Minibinder variants against a ribosome hibernation promoting factor

The binder covered a largely helical surface of the ribosome hibernation promoting factor from an Opitutae bacterium, where valine, proline, leucine and tyrosine side chains lay among charged residues and polar loops. All structures and binding outcomes described here were computational estimates, and none was measured.

Target sequence: MKNNLIISGLHLDLTVPLKKLVHDKMEKIFKHQEKIIRARIELDHDARSSSHQNEFTAKGHLELKGATITISSSSENMYKSIDDLIEKLDRGLRRRARLRRVKRKQHSLQDLPTAA

Starting binder sequence: SLYAALSFLKPSDAREIVEIVKEFEKAESEDLRDFAEFARSIAFAKTVEERIEKLREFVELIEDIPEESLSKEDRRIARRMIRLLRRILN

Modelled complex:
């Protein structure tokens, strides 16, 4: 199945390398066991920023079954912002998977009779 | 800086990478000009291993640009970077 990824640029041109990098790095995100219905990555260049640390923003929006994850990262370099965003998305999905495993173990233990 | 981030390489190789990145900044291709920004992101990687991986990404990204979309001079610059990085990373 083809992954549903939408990339958009605000105040910048989406170059070939920029699009390819986002596609390649998002493969790691789509490999998570939890199904991602749609991912949107918005890249923004605010040249008016008074701080170079906020000049480039990468925003990610993951549509999951019954949930959404929205994360952004800003820095002085667009590729740095993308790398930071991907790390945060990956970490967020790993945390969700861990919490869901804990809930399944608690439910299973509650359903089983205990013999002393 | 990019040069400092490449201290794990021979100084001559690090200098040549920096010089070619400066040529990317002046390239006719918007794709190559953007690659200068990618190269500068190497300075933000935390470990030598991460920097090596970004250099490998650099080669793959350059190779994906259709050569027919590049001028003769831009193709020369791109090929020079690819040859250099392949030699270093091998």
């Amino acid at each position: 199945m083809k992954n549903n990824l939408i990339i958009s640029g605000l105040h910048l041109d989406l170059t070939v390398p920029l699009k390819k990098l986002v596609h390649d790095k998002m493969e790691k995100i789509f490999k998570h066991q939890e199904k991602i219905i749609r991912a949107r990555i918005e890249l923004d260049h605010d040249a008016r920023s008074s701080s170079h640390q906020n000049e480039f923003t990468a925003k990610g929006h993951l549509e999951l079954k019954g949930a959404t994850i929205t994360i952004s990262s800003s820095s002085e370099n667009m590729y740095k912002s993308i790398d930071d965003l991907i790390e945060k998305l990956d970490r967020g999905l790993r945390r969700r998977a861990r919490l869901r495993r804990v809930k399944r173990k608690q439910h299973s233990l509650q359903d089983l009779p205990t013999a002393a | 800086s990019l040069y400092a981030a490449l201290s794990f390489l021979k100084p001559s190789d690090a200098r040549e990478i920096v010089e070619i990145v400066k040529e990317f900044e002046k390239a006719e291709s918007e794709d190559l000009r953007d690659f200068a920004e990618f190269a500068r992101s190497i300075a933000f990687a935390k470990t030598v291993e991460e920097r090596i991986e970004k250099l490998r990404e650099f080669v793959e990204l350059i190779e994906d640009i259709p050569e027919e979309s590049l001028s003769k001079e831009d193709r020369r610059i791109a090929r020079r970077m690819i040859r250099l990085l392949r030699r270093i990373l091998n």

The 90-residue binder used its third and fourth helices. Helix 3 ran across the target from Asp13, Thr15, Val16 and Pro17 to Glu76, Asn77, Tyr79 and Lys80. Helix 4 rested on target Lys20 and Leu21 and made salt bridges to Lys20, Lys25 and Asp83. Each mutant was built on the running best, initially the starting design, and compared with it.

1. F44Y added a hydroxyl to binder Phe44, a helix 3 residue that lay against target Glu76, Asn77 and Lys80. The substitution was predicted to be damaging and was not kept. The mutant could not be placed reliably on the target, so no contacts were available to explain the cost of so small a change.

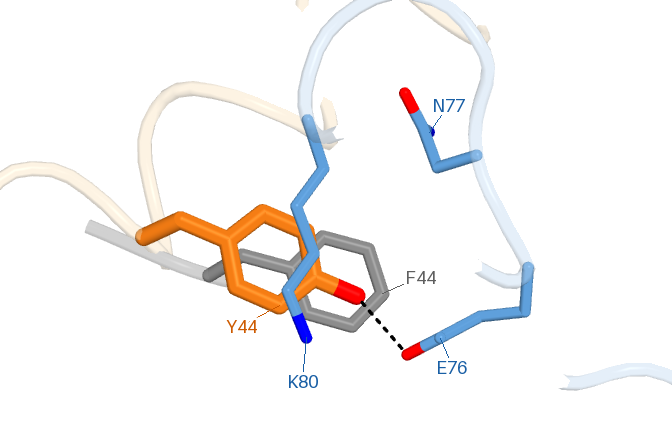
F44Y beside target Glu76, Asn77 and Lys80, with the old side chain in gray, the new one in orange and target residues in blue. In every panel, a dashed line is a polar contact in that particular model; the description keeps to bonds found in a majority of the models.

2. F44E exchanged the same ring, with its contacts to target Glu76, Asn77 and Lys80, for a carboxylate. This too was predicted to be damaging, and no dependable binding pose emerged. Lost packing surface and a negative charge near Glu76 may have outweighed any attraction to Lys80.

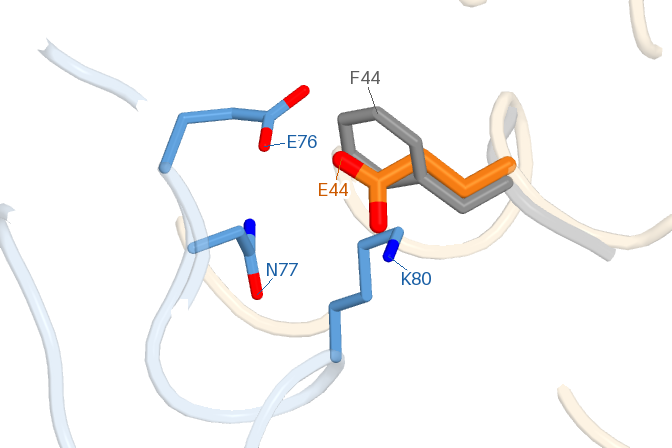
F44E laid onto the earlier design's pose, with target Glu76, Asn77 and Lys80.

3. D34F+K54Y replaced binder Asp34 in helix 3, which hydrogen-bonded to target Thr15 and Tyr79, and binder Lys54 in helix 4, which paired with target Asp83. The prediction was that the pair was damaging, and its placement was uncertain. Phenylalanine cannot make those hydrogen bonds, nor tyrosine that salt bridge, so either loss could have contributed.

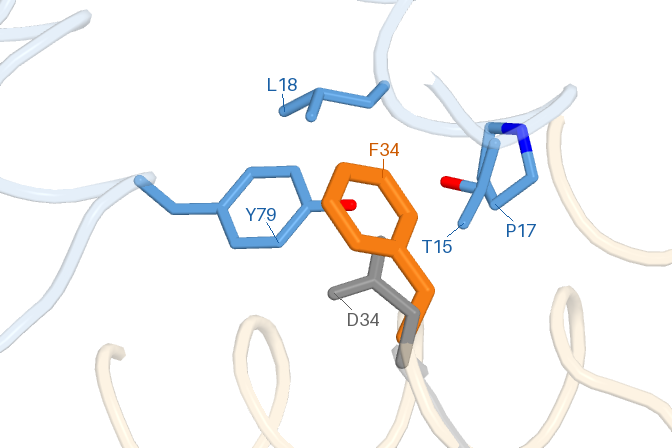
D34F laid onto the earlier design's pose, with target Thr15, Pro17, Leu18 and Tyr79.

4. S41A removed the hydroxyl from binder Ser41 in helix 3, which only grazed target Asn77, Tyr79 and Lys80. It was predicted to be damaging, with no trustworthy model of the complex. Alanine normally suits a helix, and the serine's slight contacts did not explain the result.

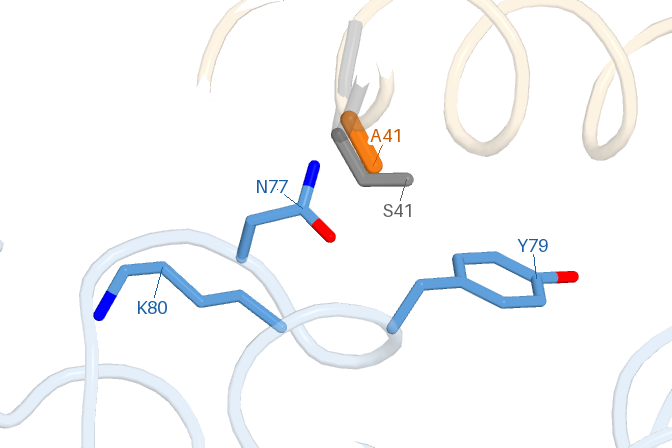
S41A near target Asn77, Tyr79 and Lys80.

5. E37A shortened binder Glu37 in helix 3, which touched target Asn77 and Tyr79 and held Asn77 through both side-chain and backbone hydrogen bonds. The truncation was predicted to be tolerated, with no gain, so the starting design remained the running best. Ala37 kept the backbone bond and the Tyr79 contact, suggesting that the carboxylate added little.

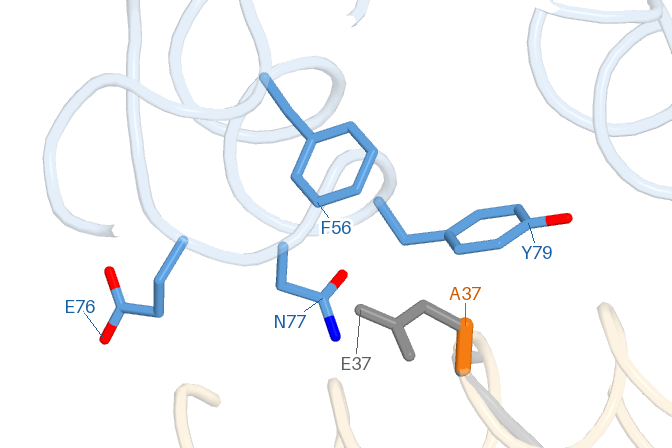
E37A with target Phe56, Glu76, Asn77 and Tyr79.

6. E30Y+F38L altered two helix 3 residues: Glu30, which lay against target Thr15 and the like-charged Asp13, and Phe38, which rested on target Leu21 and Tyr79. Together they were predicted to be damaging, and the binding geometry was unresolved. Leucine may have filled the space beside Tyr79 less well than a ring, but neither substitution was tested alone.

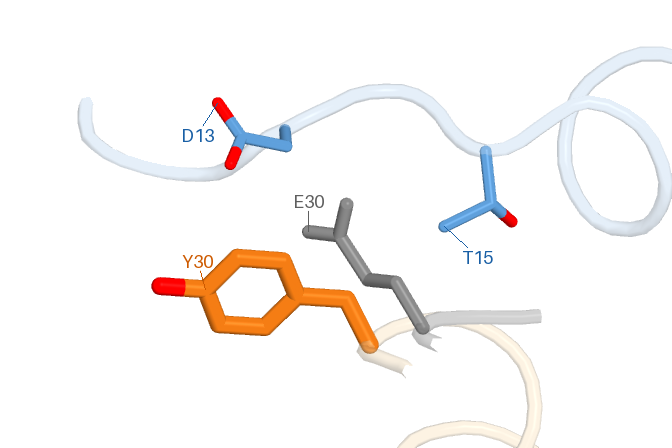
E30Y beside target Asp13 and Thr15.

7. F44M put a flexible, nonpolar chain in place of the binder ring that met target Glu76, Asn77 and Lys80. Methionine was predicted to be tolerated but did not displace the running best. It reached the same target residues, although binder Glu37 lost its packing against Asn77 and binder Phe38 parted from target Leu21. Nonpolar bulk apparently could stand in for an aromatic ring here.

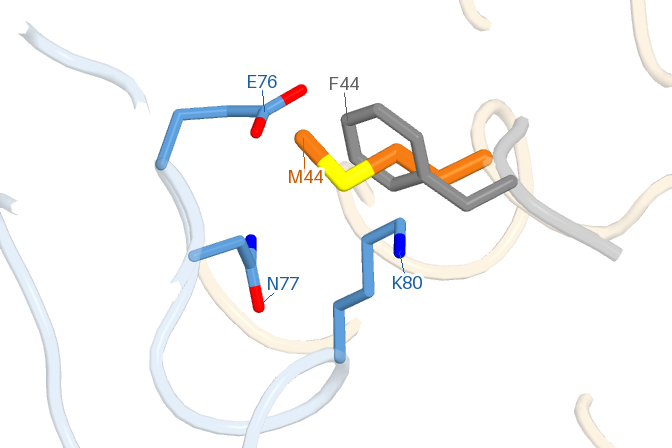
F44M against target Glu76, Asn77 and Lys80.

8. F44H introduced a smaller, more polar ring where binder Phe44 contacted target Glu76, Asn77 and Lys80. The change was predicted to be damaging and gave no convincing pose. Set beside methionine, this suggested that a nonpolar surface mattered more than ring shape.

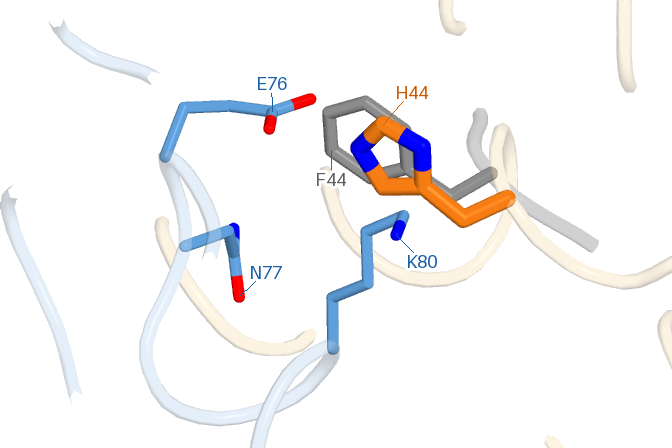
F44H with target Glu76, Asn77 and Lys80.

9. E37M+E60Y replaced two binder glutamates: Glu37, which touched target Asn77 and Tyr79, and Glu60 in helix 4, which scarcely reached target Lys20. The mutant was predicted to be strongly advantageous and became the running best. Met37 retained the backbone bond to Asn77 and nestled against target Phe56, Asn77, Met78 and Tyr79. Tyr60 lay along Lys20 and hydrogen-bonded to it and to target Asp24, while binder Phe38 lost contact with target Leu21. Broader nonpolar packing, new hydrogen bonds and less negative charge near Asp24 could all have helped, but this comparison could not divide the credit.

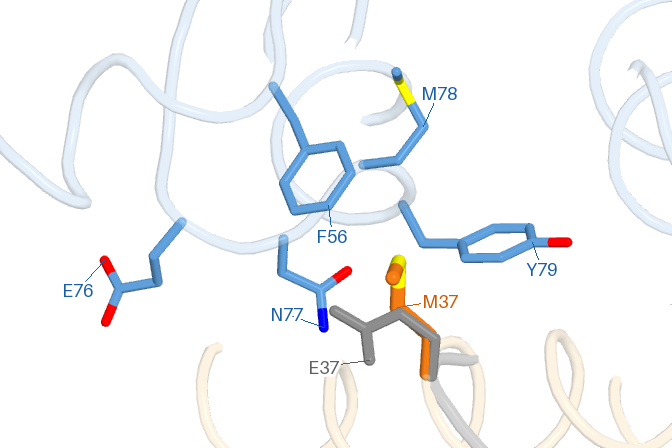
E37M among target Phe56, Glu76, Asn77, Met78 and Tyr79.

10. F35L reduced the size of binder Phe35, the helix 3 residue resting on target Pro17. Predicted to be advantageous, it was carried forward with E37M+E60Y. Leu35 still met Pro17, and binder Leu61 now reached it too, while binder Asp34 lost a contact with that proline and binder Asp64 lost its salt bridge to target Lys20. The smaller side chain may have let the two helices settle more snugly around Pro17.

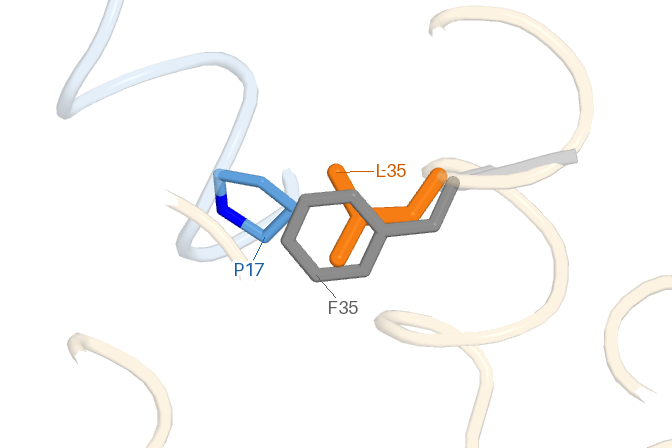
F35L against target Pro17.

11. E30R+D64S reversed the charge of binder Glu30, beside target Asp13 and Thr15, and shortened binder Asp64, which leaned on target Lys20 from helix 4. The combination was predicted to be neutral and was not adopted. Arg30 kept both neighbors and formed a salt bridge with Asp13, whereas Ser64 only brushed the target. Either a gain and a loss cancelled, or neither position mattered much.

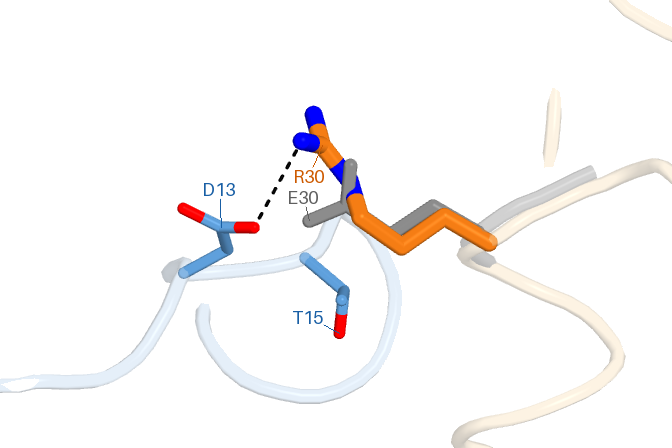
E30R beside target Asp13 and Thr15.

12. D34F, this time alone, removed the binder carboxylate that hydrogen-bonded to target Thr15 and Tyr79. It was predicted to be severely damaging. Phe34 packed against target Thr15, Leu18, Met78 and Tyr79; elsewhere, binder Phe38 regained target Leu21 and binder Glu30 drew away from target Asp13. The added nonpolar contact probably could not repay the cost of covering two polar side chains while taking away their hydrogen-bond partner.

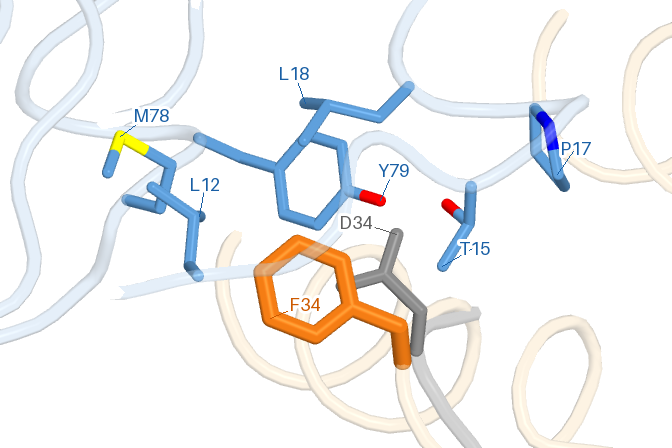
D34F among target Leu12, Thr15, Pro17, Leu18, Met78 and Tyr79.

13. F44Q placed an amide where binder Phe44 lay across target Glu76, Asn77 and Lys80. Glutamine was predicted to be damaging. It hydrogen-bonded to Glu76 but kept packing only against Lys80. Since the similarly sized methionine had been tolerated on the starting design, the likely cost was lost nonpolar contact, which the new bond did not offset.

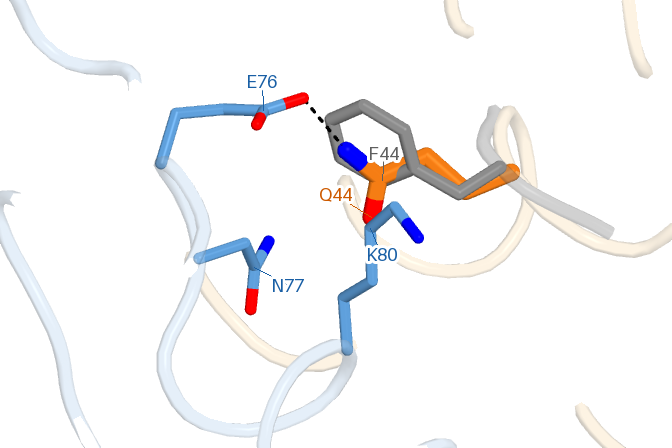
F44Q with target Glu76, Asn77 and Lys80.

14. A14R put a long, charged side chain on binder helix 2, where Ala14 had no consistent contact with the target. The substitution was predicted to be tolerated, leaving the running best unchanged. Arg14 found no lasting partner either, as expected for a position away from the interface.

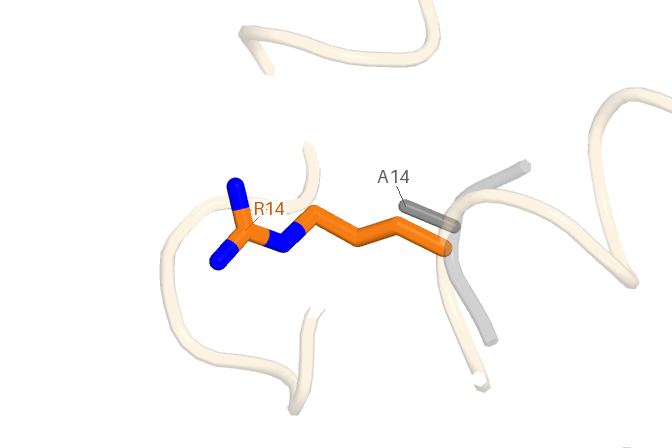
A14R, with no target residue close enough to be drawn.

15. R40K+F58M changed binder Arg40 in helix 3, which just reached target Asn77, and binder Phe58 in helix 4, which made no persistent target contact. Predicted binding was essentially unchanged, and the pair was set aside. Lys40 and Met58 stayed as uninvolved as their predecessors, and preserving charge at one site and nonpolar character at the other probably limited any disturbance.

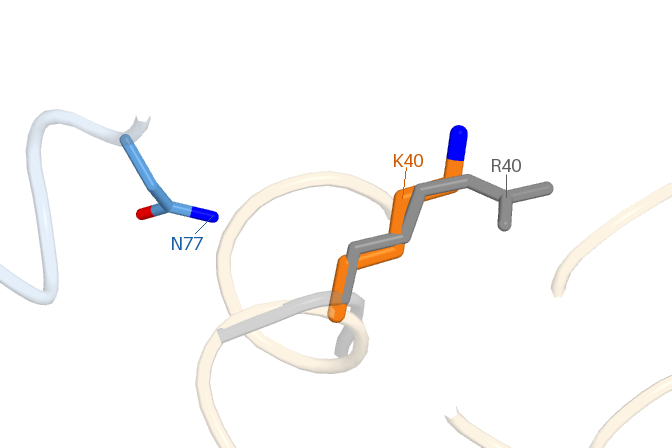
R40K near target Asn77.

16. Y60F deleted the hydroxyl of binder Tyr60, which hydrogen-bonded to target Lys20 and Asp24 and lay along Lys20. The loss was predicted to be tolerated, and tyrosine stayed in the running best. Phe60 made neither bond and only skimmed Lys20. Those hydrogen bonds therefore seemed unlikely to be the main source of the gain in mutant 9.

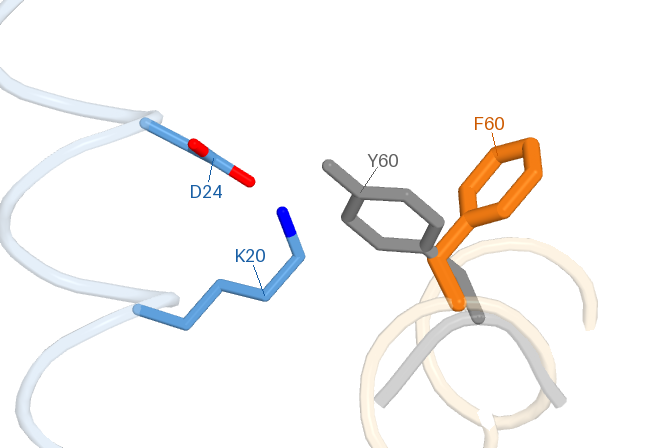
Y60F beside target Lys20 and Asp24.

17. S41A+F44Y combined substitutions at binder Ser41, marginally in touch with target Asn77, Tyr79 and Lys80, and binder Phe44, set against target Glu76, Asn77 and Lys80. Although each had been unfavorable on the starting design, the pair was predicted to be tolerated here; it was not kept. Ala41 remained marginal, and Tyr44 preserved the ring's packing while hydrogen-bonding to Glu76. Binder Glu30 and Glu57 lost their packing against target Asp13 and Leu21, respectively. The improved interface may have absorbed small changes more readily, or the substitutions may have compensated for each other.

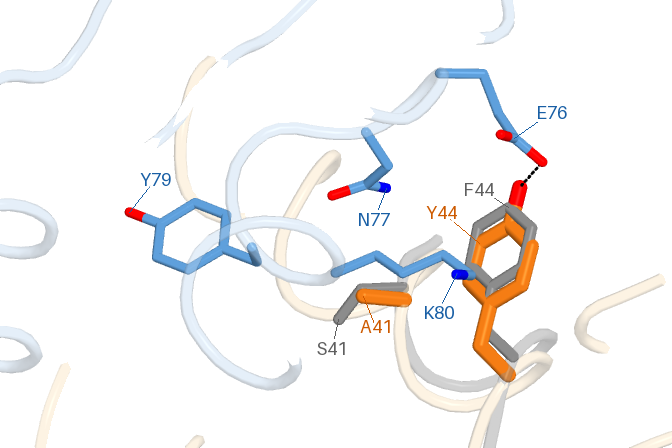
S41A+F44Y with target Glu76, Asn77, Tyr79 and Lys80.

18. E30P removed the binder carboxylate next to target Asp13 and Thr15. Proline was predicted to be tolerated, without benefit, and was not retained. Pro30 kept only a faint contact with Thr15, suggesting that this position contributed little. Its place near the start of helix 3, where a backbone NH is less needed, probably made proline acceptable.

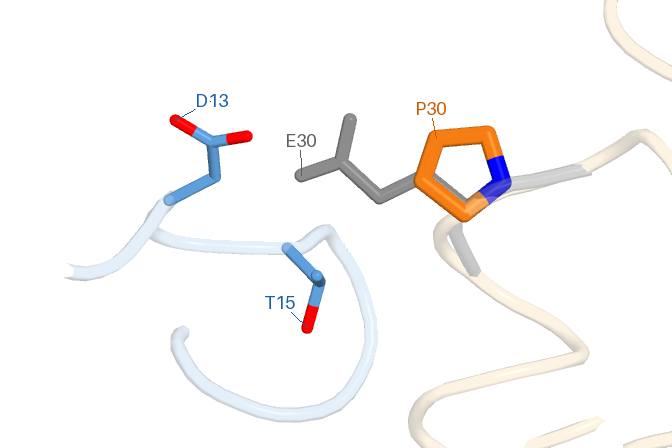
E30P near target Asp13 and Thr15.

19. M37N+D64I replaced binder Met37, which contacted target Phe56, Asn77, Met78 and Tyr79, and binder Asp64, which touched target Lys20. The mutant was predicted to be tolerated, and the running best stood. Asn37 kept only the backbone bond to Asn77 and the packing against Tyr79, while Ile64 reached target Val16 as well as Lys20. Target Leu21 regained contact with binder Phe38 and lost it with binder Glu57. New packing may have balanced the loss at position 37, or methionine may have mattered less than its contacts implied.

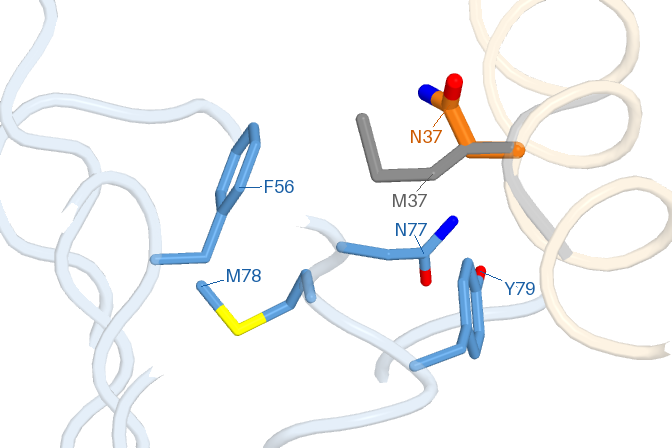
M37N with target Phe56, Asn77, Met78 and Tyr79.

The best design overall was mutant 10, which carried F35L+E37M+E60Y. It had a confidently modelled interface and was predicted to bind far better than the starting design.

Final binder sequence: SLYAALSFLKPSDAREIVEIVKEFEKAESEDLRDLAMFARSIAFAKTVEERIEKLREFVYLIEDIPEESLSKEDRRIARRMIRLLRRILN

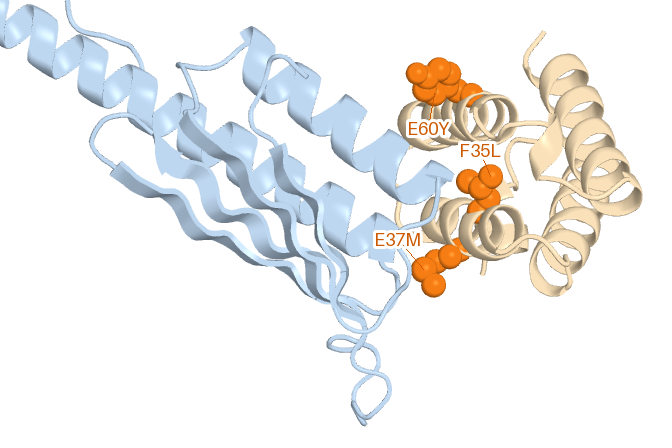
The whole final complex, with the target in pale blue, the binder in pale orange and the side chains of F35L+E37M+E60Y as orange spheres.

The predictions favored a binder with a polar anchor amid nonpolar packing on helix 3. The anchor was Asp34, hydrogen-bonded to target Thr15 and Tyr79. Beside it, leucine was preferred to phenylalanine at binder position 35, against target Pro17. Position 44 was best served by a large, mostly nonpolar side chain spanning target Glu76, Asn77 and Lys80: phenylalanine or methionine, with tyrosine tolerated only alongside S41A on the improved design. The largest predicted gain came from replacing the glutamates at 37 and 60 together with methionine and tyrosine, although neither the methionine nor the tyrosine hydroxyl appeared indispensable.

The favored interface also retained binder Asp31 on target Val16 and Pro17, binder Phe38 on target Tyr79, binder Leu61 on target Pro17, Lys20 and Leu21, and salt bridges from binder Lys54 and Glu57 to target Asp83 and Lys25, though none of these positions was varied alone. Binder positions 14, 30, 40, 58 and 64 accepted changes with no predicted gain. The predictions argued against glutamate, glutamine or histidine at 44 and, most strongly, against trading the hydrogen bonds of Asp34 for a bulky nonpolar ring.